Side-chain swaps in a nanobody against an M48 family peptidase

The starting design is a nanobody that sets its three CDR loops against a bacterial M48 family peptidase. CDR1 and CDR3 rest on helices, while CDR2 also reaches the target's loops. All structures and outcomes here come from computer predictions of the interface, not from measurements.

Target: MARRKRQRRTVYIGEQRWKITRARLRGIYGDCNYATRTIRLHGGLRGVDLLDTLIHELIHARWPDLSEDAVVEFSETLSAVLDAEGFRHAEDQEE

Starting binder: QVQLQESGGGLVQAGGSLRLSCAASGNTFGIFWMGWYRQAPGKEREFVAAILRGGLADYADSVKGRFTISRDNAKNTVYLQMNSLKPEDTAVYYCASSRGRYWGQGTQVTVSS

Structure prediction before any mutation:
């Protein structure tokens, strides 16, 4: 069983600095905190589920006024297409 | 463009078990999230369980240890195994996909004491 290291990254979304971290979450797979400009992703996410969740929260961070329906549609479409094109998370390669 | 069909509801004695199924059809290409909600008479709809395409599951505290969600990606079908049922589990159970973009019609679960 591969052991996942906790990751914390700083990125720019629009012109704002944001943090992306893996965390122990209960009841949610990810969230977007605008006050702290922090995205948290469930530590158990892998593969295309990690991709979909990350894209979902990135869209929320960039365009907070988009409807949840639009965010879900974009994230699911992008994730499915990128997966079909063979894009893989580096940690998925350990297996 | 996604249709959800629930099945498996019914009447069961307290302590018993039921297995719900929900099959998705139509444009299922990008469905990652599937889940179950329930609504008892006079109450607001509440989250029960969800599962991602890779199998990562999430549960409401009230059902943890008693309910198990699973999915068969080849059939675009999600299952809810409900064990140790209690009268307070009585509700209409709704299948949902894409974080609530699509909903089934619901299936009644009644747990008698």
């Amino acid at each position: 069983m591969a052991r996942r290291k906790r990751q914390r990254r700083t990125v720019y979304i629009g012109e704002q600095r944001w943090k992306i971290t893996r965390a122990r979450l209960r009841g949610i797979y990810g969230d977007c905190n605008y006050a702290t400009r922090t995205i948290r992703l469930h530590g158990g996410l892998r593969g295309v589920d990690l991709l979909d969740t990350l894209i979902h929260e990135l869209i929320h961070a960039r365009w907070p006024d988009l409807s949840e329906d639009a965010v879900v549609e974009f994230s699911e479409t992008l994730s499915a297409v990128l997966d079909a094109e063979g894009f893989r998370h580096a940690e998925d390669q350990e297996e | 463009q996604v249709q959800l069909q629930e099945s498996g509801g019914g009447l069961v004695q307290a302590g018993g078990s039921l297995r719900l199924s929900c099959a998705a059809s139509g444009n299922t290409f990008g469905i990652f999230w599937m889940g179950w909600y329930r609504q008892a008479p006079g109450k607001e709809r509440e989250f029960v369980a969800a599962i991602l395409r890779g199998g990562l599951a999430d549960y409401a505290d009230s059902v943890k240890g008693r309910f198990t969600i699973s999915r068969d990606n080849a059939k675009n079908t999600v299952y809810l195994q409900m064990n140790s049922l209690k009268p307070e589990d009585t509700a209409v159970y709704y299948c949902a996909s894409s974080r609530g973009r699509y909903w089934g019609q619901g299936t009644q679960v009644t747990v008698s004491s």

Numbering runs sequentially along each chain, not by an antibody scheme. Each design is built on and compared with the best design so far, initially the starting one.

Q: The binder's Arg99, in CDR3, lies against the target's His56 and Val72. Does tyrosine in place of Arg99 hurt predicted binding?

A: Yes, it does. Tyrosine keeps Val72 but loses His56. Arginine's flexible reach and positive charge probably suit this acidic neighbourhood better.

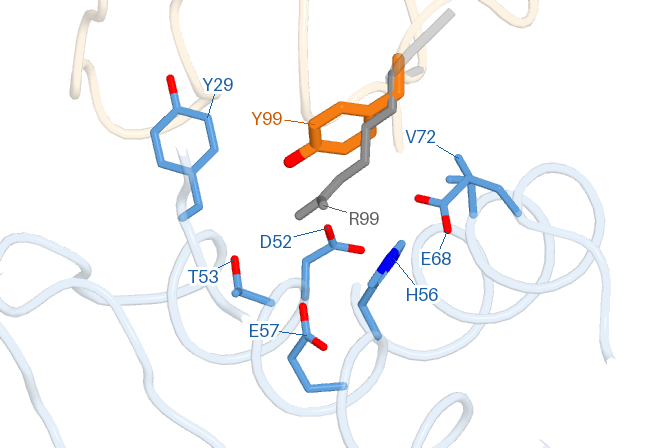
Tyrosine in place of Arg99 near His56 and Val72, with the old side chain gray, the new one orange and target residues blue. In every panel, a dashed line is a polar contact in that particular model; the description keeps to bonds found in a majority of the models.

Q: The backbone of Arg53, in CDR2, hydrogen-bonds to the target's Asp49. What is the outcome of lysine in place of Arg53, with asparagine in place of Arg99?

A: A reduction in predicted binding. The backbone bond survives, but Asn99 misses the target's His56, and the binder's Arg101 leaves Val72. Shortening residue 99 is a plausible cause, though the swaps come together.

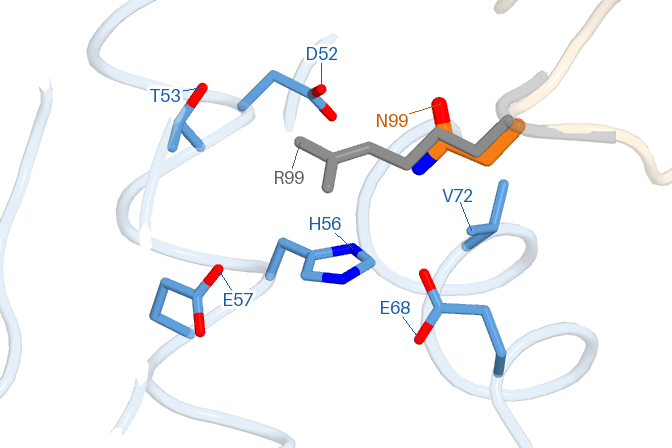
Asparagine in place of Arg99 near the target's His56 and Val72.

Q: Gly55, in CDR2, only grazes the target's Asp49. Before ordering tyrosine in place of Gly55, should we expect it to hurt binding?

A: No, it is predicted to be essentially neutral. The ring finds little to touch. The binder's Arg53 gains contact with Val48 and its Arg99 a salt bridge to Asp52, without evident benefit.

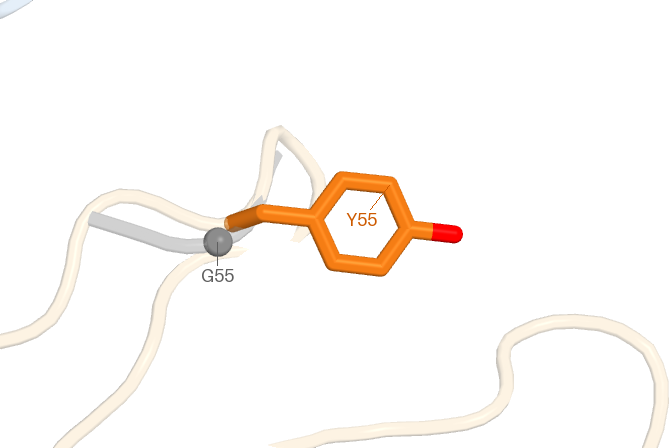
Tyrosine in place of Gly55, with no target residue close enough to draw.

Q: Arg101, in CDR3, touches the target's Val72 and Glu73 and forms a salt bridge with Asp69. Does aspartate in place of Arg101 loosen the binder's hold?

A: Yes, the modelled hold is reduced. A negative charge now faces Asp69, probably turning attraction into repulsion. The binder's Phe32 also shifts off the target's Ser79 and Ala80.

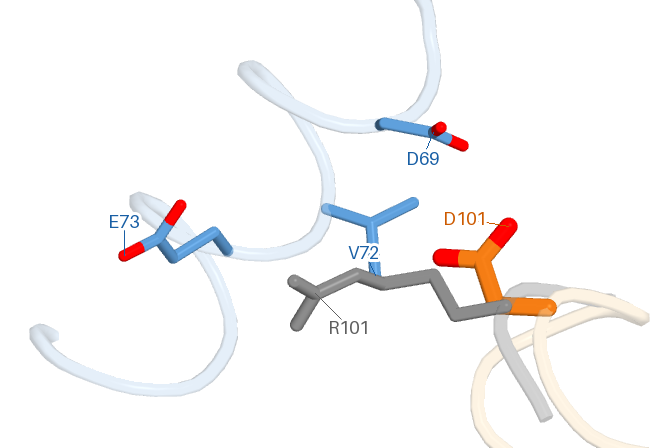
Aspartate in place of Arg101 near the target's Asp69, Val72 and Glu73.

Q: Ile31, in CDR1, brushes the target's Glu76. With leucine in place of Ile31 and threonine in place of Arg99, is the binder less sticky?

A: Yes, it is predicted to be far less sticky, and it cannot be placed reliably on the target. Losing arginine's reach to His56 may contribute, but neither swap is isolated.

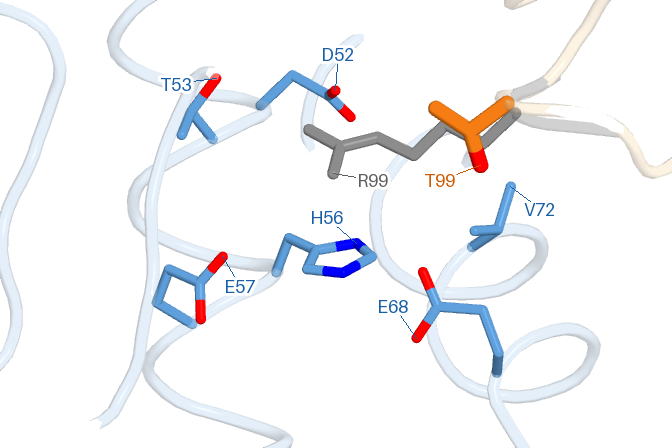
Threonine in place of Arg99 near the target's Asp52, His56 and Val72.

Q: Does glutamate in place of Arg101, the salt-bridge partner of the target's Asp69, hurt binding?

A: Yes, predicted binding falls sharply. Glutamate hardly reaches Asp69, and new backbone bonds elsewhere do not compensate. This acidic helix seems to reject negative charge, though the contacts do not explain why glutamate fares worse than aspartate.

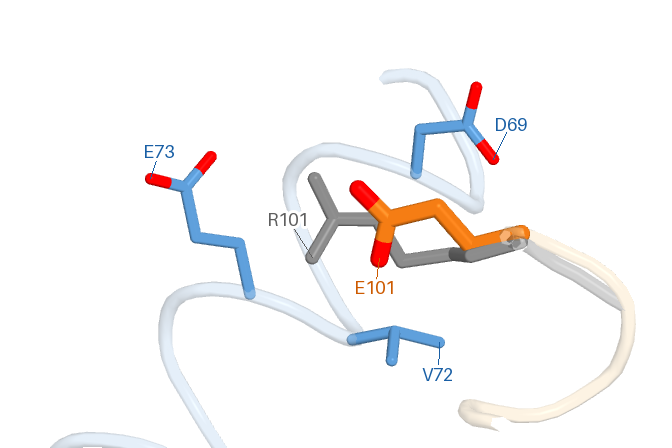
Glutamate in place of Arg101 near the target's Asp69 and Glu73.

Q: Ser98, in CDR3, hydrogen-bonds to the target's Glu76. What comes of isoleucine in place of Ser98, with serine in place of Arg99?

A: A large predicted reduction, with no dependable docked arrangement. Isoleucine has no hydroxyl to offer Glu76, and serine lacks arginine's length and charge. Either loss could matter.

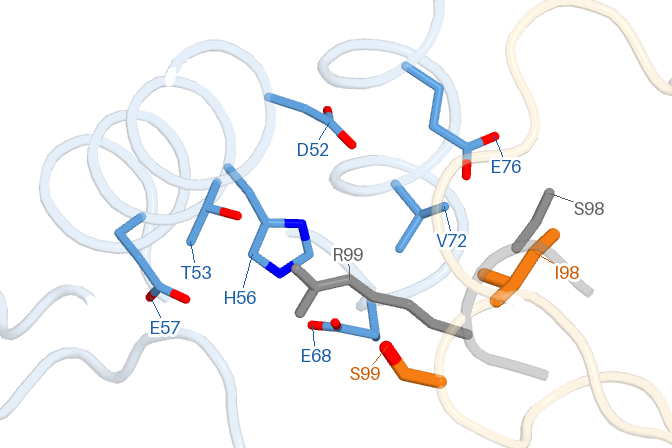
Isoleucine in place of Ser98 and serine in place of Arg99 near the target's His56, Val72 and Glu76.

Q: Asp58, in CDR2, hydrogen-bonds to the target's Gly27 backbone and touches Tyr29, while Ile31 skims Glu76. Would ordering tyrosine in place of Asp58, with leucine in place of Ile31, cost us binding?

A: No, the pair is essentially neutral in the prediction. Tyr58 spreads across the target's Arg26 to Tyr29 and hydrogen-bonds to His42 and the Leu25 and Ile28 backbones. Leu31 makes no lasting contact. More contacts need not mean a better design, though the swaps might offset each other.

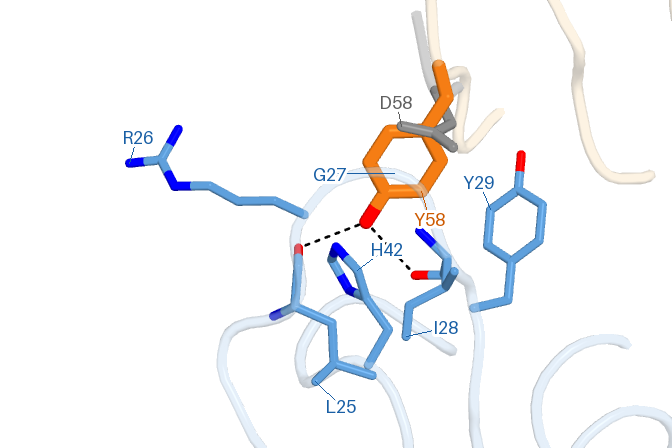
Tyrosine in place of Asp58 near the target's Gly27, Ile28, Tyr29 and His42.

Q: Leu56, in CDR2, nestles among the target's Tyr29, His42, Gly44 and Leu45, its backbone bonded to Tyr29. Arg53's backbone bonds to Asp49. Does arginine in place of Leu56, with glycine in place of Arg53, weaken the hold?

A: Yes, the computed hold is weaker. Gly53 keeps its bond, but Arg56 only skims leucine's niche, and the binder's Trp33 leaves Tyr29. This partly greasy patch probably prefers a nonpolar occupant, though glycine may also loosen the loop.

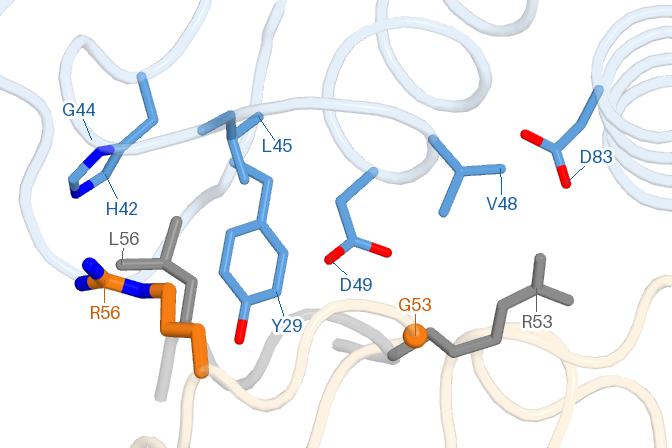
Arginine in place of Leu56 and glycine in place of Arg53 near the target's Tyr29, His42, Leu45 and Asp49.

Q: Leu52, in CDR2, sits against the target's Tyr29 and Asp49, and Ser98 bonds to Glu76. Do tyrosine in place of Leu52 and valine in place of Ser98 make the binder less sticky?

A: Yes, far less sticky by prediction, and its position becomes uncertain. The ring may crowd Tyr29, and valine's side chain cannot hydrogen-bond to Glu76.

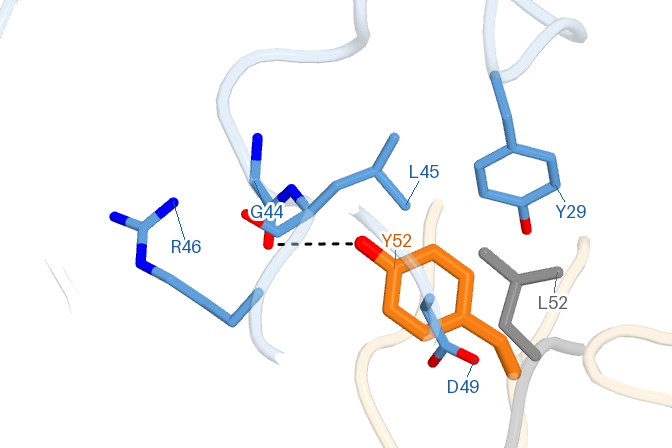
Tyrosine in place of Leu52 near the target's Tyr29, Leu45 and Asp49.

Q: At the same two sites, does tyrosine in place of Leu52, with asparagine in place of Ser98, hurt binding?

A: Yes, predicted binding drops steeply, again without a trustworthy placement. A polar residue at 98 brings no rescue. The shared tyrosine is a suspect, but position 98 may simply need serine's small size.

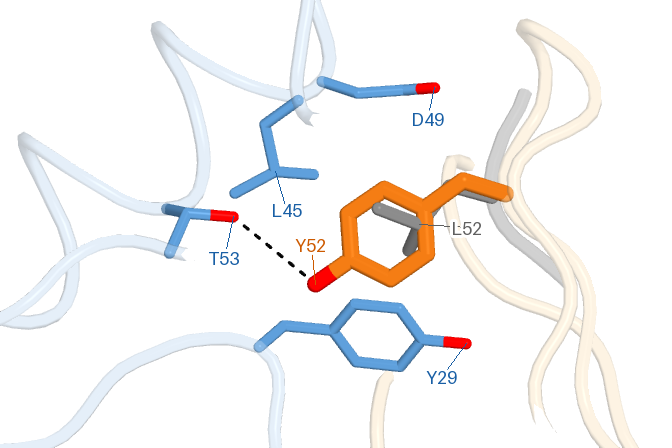
Tyrosine in place of Leu52 near the target's Tyr29, Asp49 and Thr53.

Q: Ile31 brushes the target's Glu76, and Leu52 meets Tyr29 and Asp49. What is the outcome of valine in place of each?

A: A predicted improvement, and both swaps are carried forward. The valines keep the same contacts, while the binder's Arg99 gains a salt bridge to the target's Asp52. Smaller side chains may let the loops settle closer, but neither swap can be credited alone.

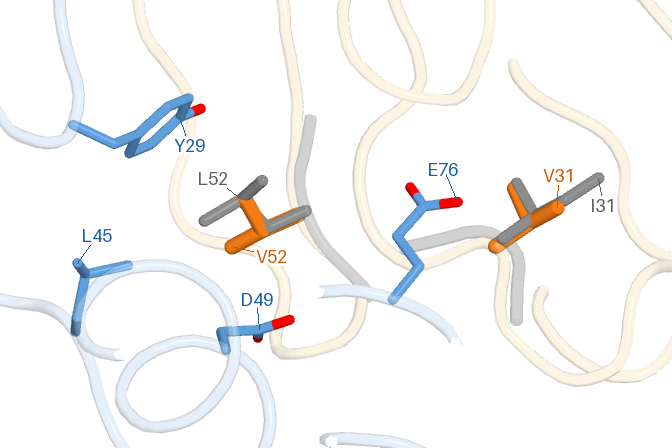
Valines in place of Ile31 and Leu52 near the target's Tyr29, Asp49 and Glu76.

Q: Ile51, in CDR2, has only marginal contact with the target's Tyr29. Before tryptophan in place of Ile51 goes on order, should we expect harm?

A: Yes, predicted binding suffers greatly. Tryptophan adds no real contact, and the binder's Ala50 loses its backbone bond to Tyr29. This position usually faces a nanobody's core, so the bulk may distort CDR2.

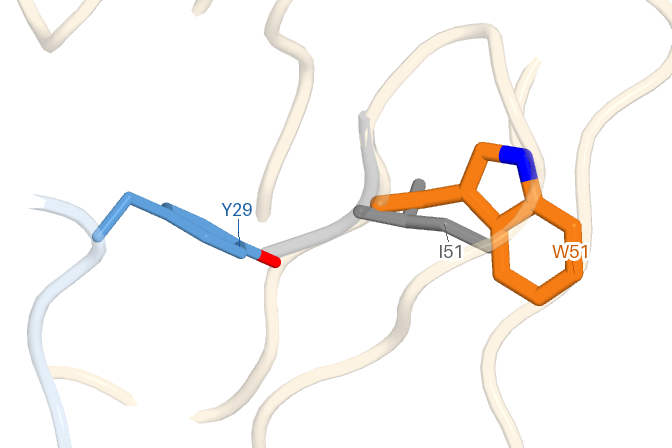
Tryptophan in place of Ile51 near the target's Tyr29.

Q: Ala50, in CDR2, bonds through its backbone to the target's Tyr29, and Leu56 fills the niche beside it. Do leucine in place of Ala50 and asparagine in place of Leu56 reduce the hold?

A: Yes, the modelled hold is much reduced. Leu50 touches Tyr29 but loses the bond. Asn56 trades snug packing for hydrogen bonds to Tyr29 and the Gly44 backbone, and the binder's Asp58 stops resting on Gly27 and Tyr29. Crowding or lost nonpolar contact could be responsible.

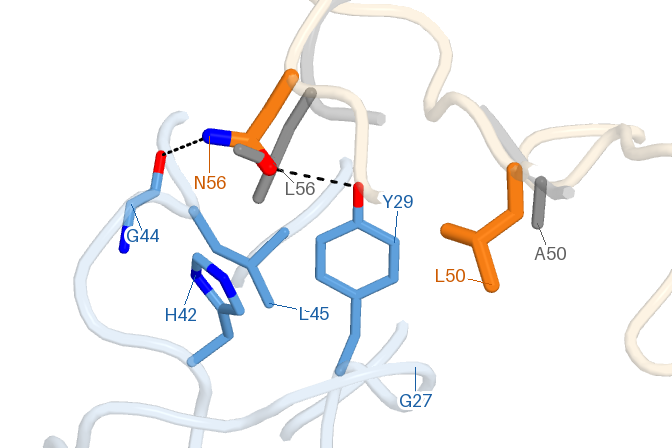
Leucine in place of Ala50 and asparagine in place of Leu56 near the target's Tyr29, His42 and Gly44.

Q: In the best design so far, Asp58 hydrogen-bonds to the target's Gly27 and Ile28 backbones and touches Tyr29. Does leucine in place of Asp58 make the binder less sticky?

A: No, it is predicted to be stickier, and the swap is kept. Leucine lies along Gly27, Ile28 and Tyr29, giving up those hydrogen bonds, and Arg99's bridge to the target's Asp52 disappears. A compact nonpolar group probably covers this loop without the cost of stripping water from a charge.

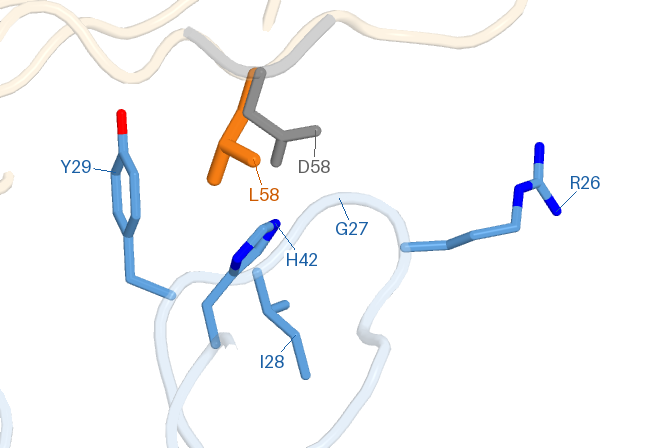
Leucine in place of Asp58 near the target's Gly27, Ile28 and Tyr29.

Q: Does lysine in place of Arg53, whose backbone bonds to the target's Asp49, hurt binding when made alone?

A: No, predicted binding is essentially unchanged, and arginine stays. The bond persists, as expected for a backbone contact. This suggests that Asn99 drove the loss when the two were paired.

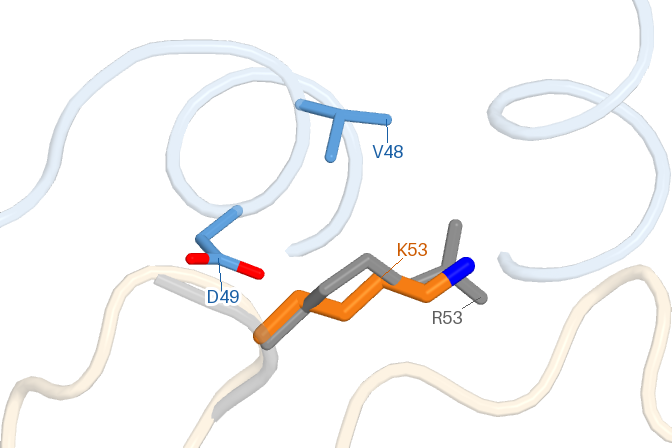
Lysine in place of Arg53 near the target's Val48 and Asp49.

The best design overall carries valine in place of Ile31, valine in place of Leu52 and leucine in place of Asp58. Its interface is modelled with confidence, and it is predicted to bind far better than the starting design.

Final binder: QVQLQESGGGLVQAGGSLRLSCAASGNTFGVFWMGWYRQAPGKEREFVAAIVRGGLALYADSVKGRFTISRDNAKNTVYLQMNSLKPEDTAVYYCASSRGRYWGQGTQVTVSS

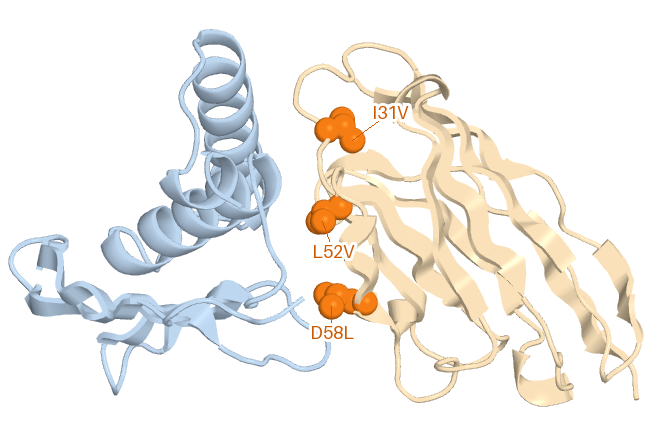
The final complex, with the target pale blue, the binder pale orange and the changed side chains as orange spheres.

Around the target's Tyr29, the predictions favor modest nonpolar side chains on the binder: Val52, Leu56 and Leu58, beside Trp33. They also favor preserving the backbone bonds from Ala50 and Leu56 to Tyr29, and from residues 53 and 54 to the target's Asp49. The binder's Phe29 and Phe32 supply aromatic packing near the target's Ala80, though neither is varied here.

Along the acidic helices, the predictions favor a small hydrogen-bond donor and two long, positive side chains. The binder's Ser98 bonds to Glu76, Arg99 reaches Thr53, His56 and Val72, and Arg101 bridges to Asp69 and Glu73. Avoid acids at 101, replacing Arg99, and tryptophan at 51. On the evidence of paired swaps only, also avoid extra bulk at 50, 52 or 98 and polar side chains at 56.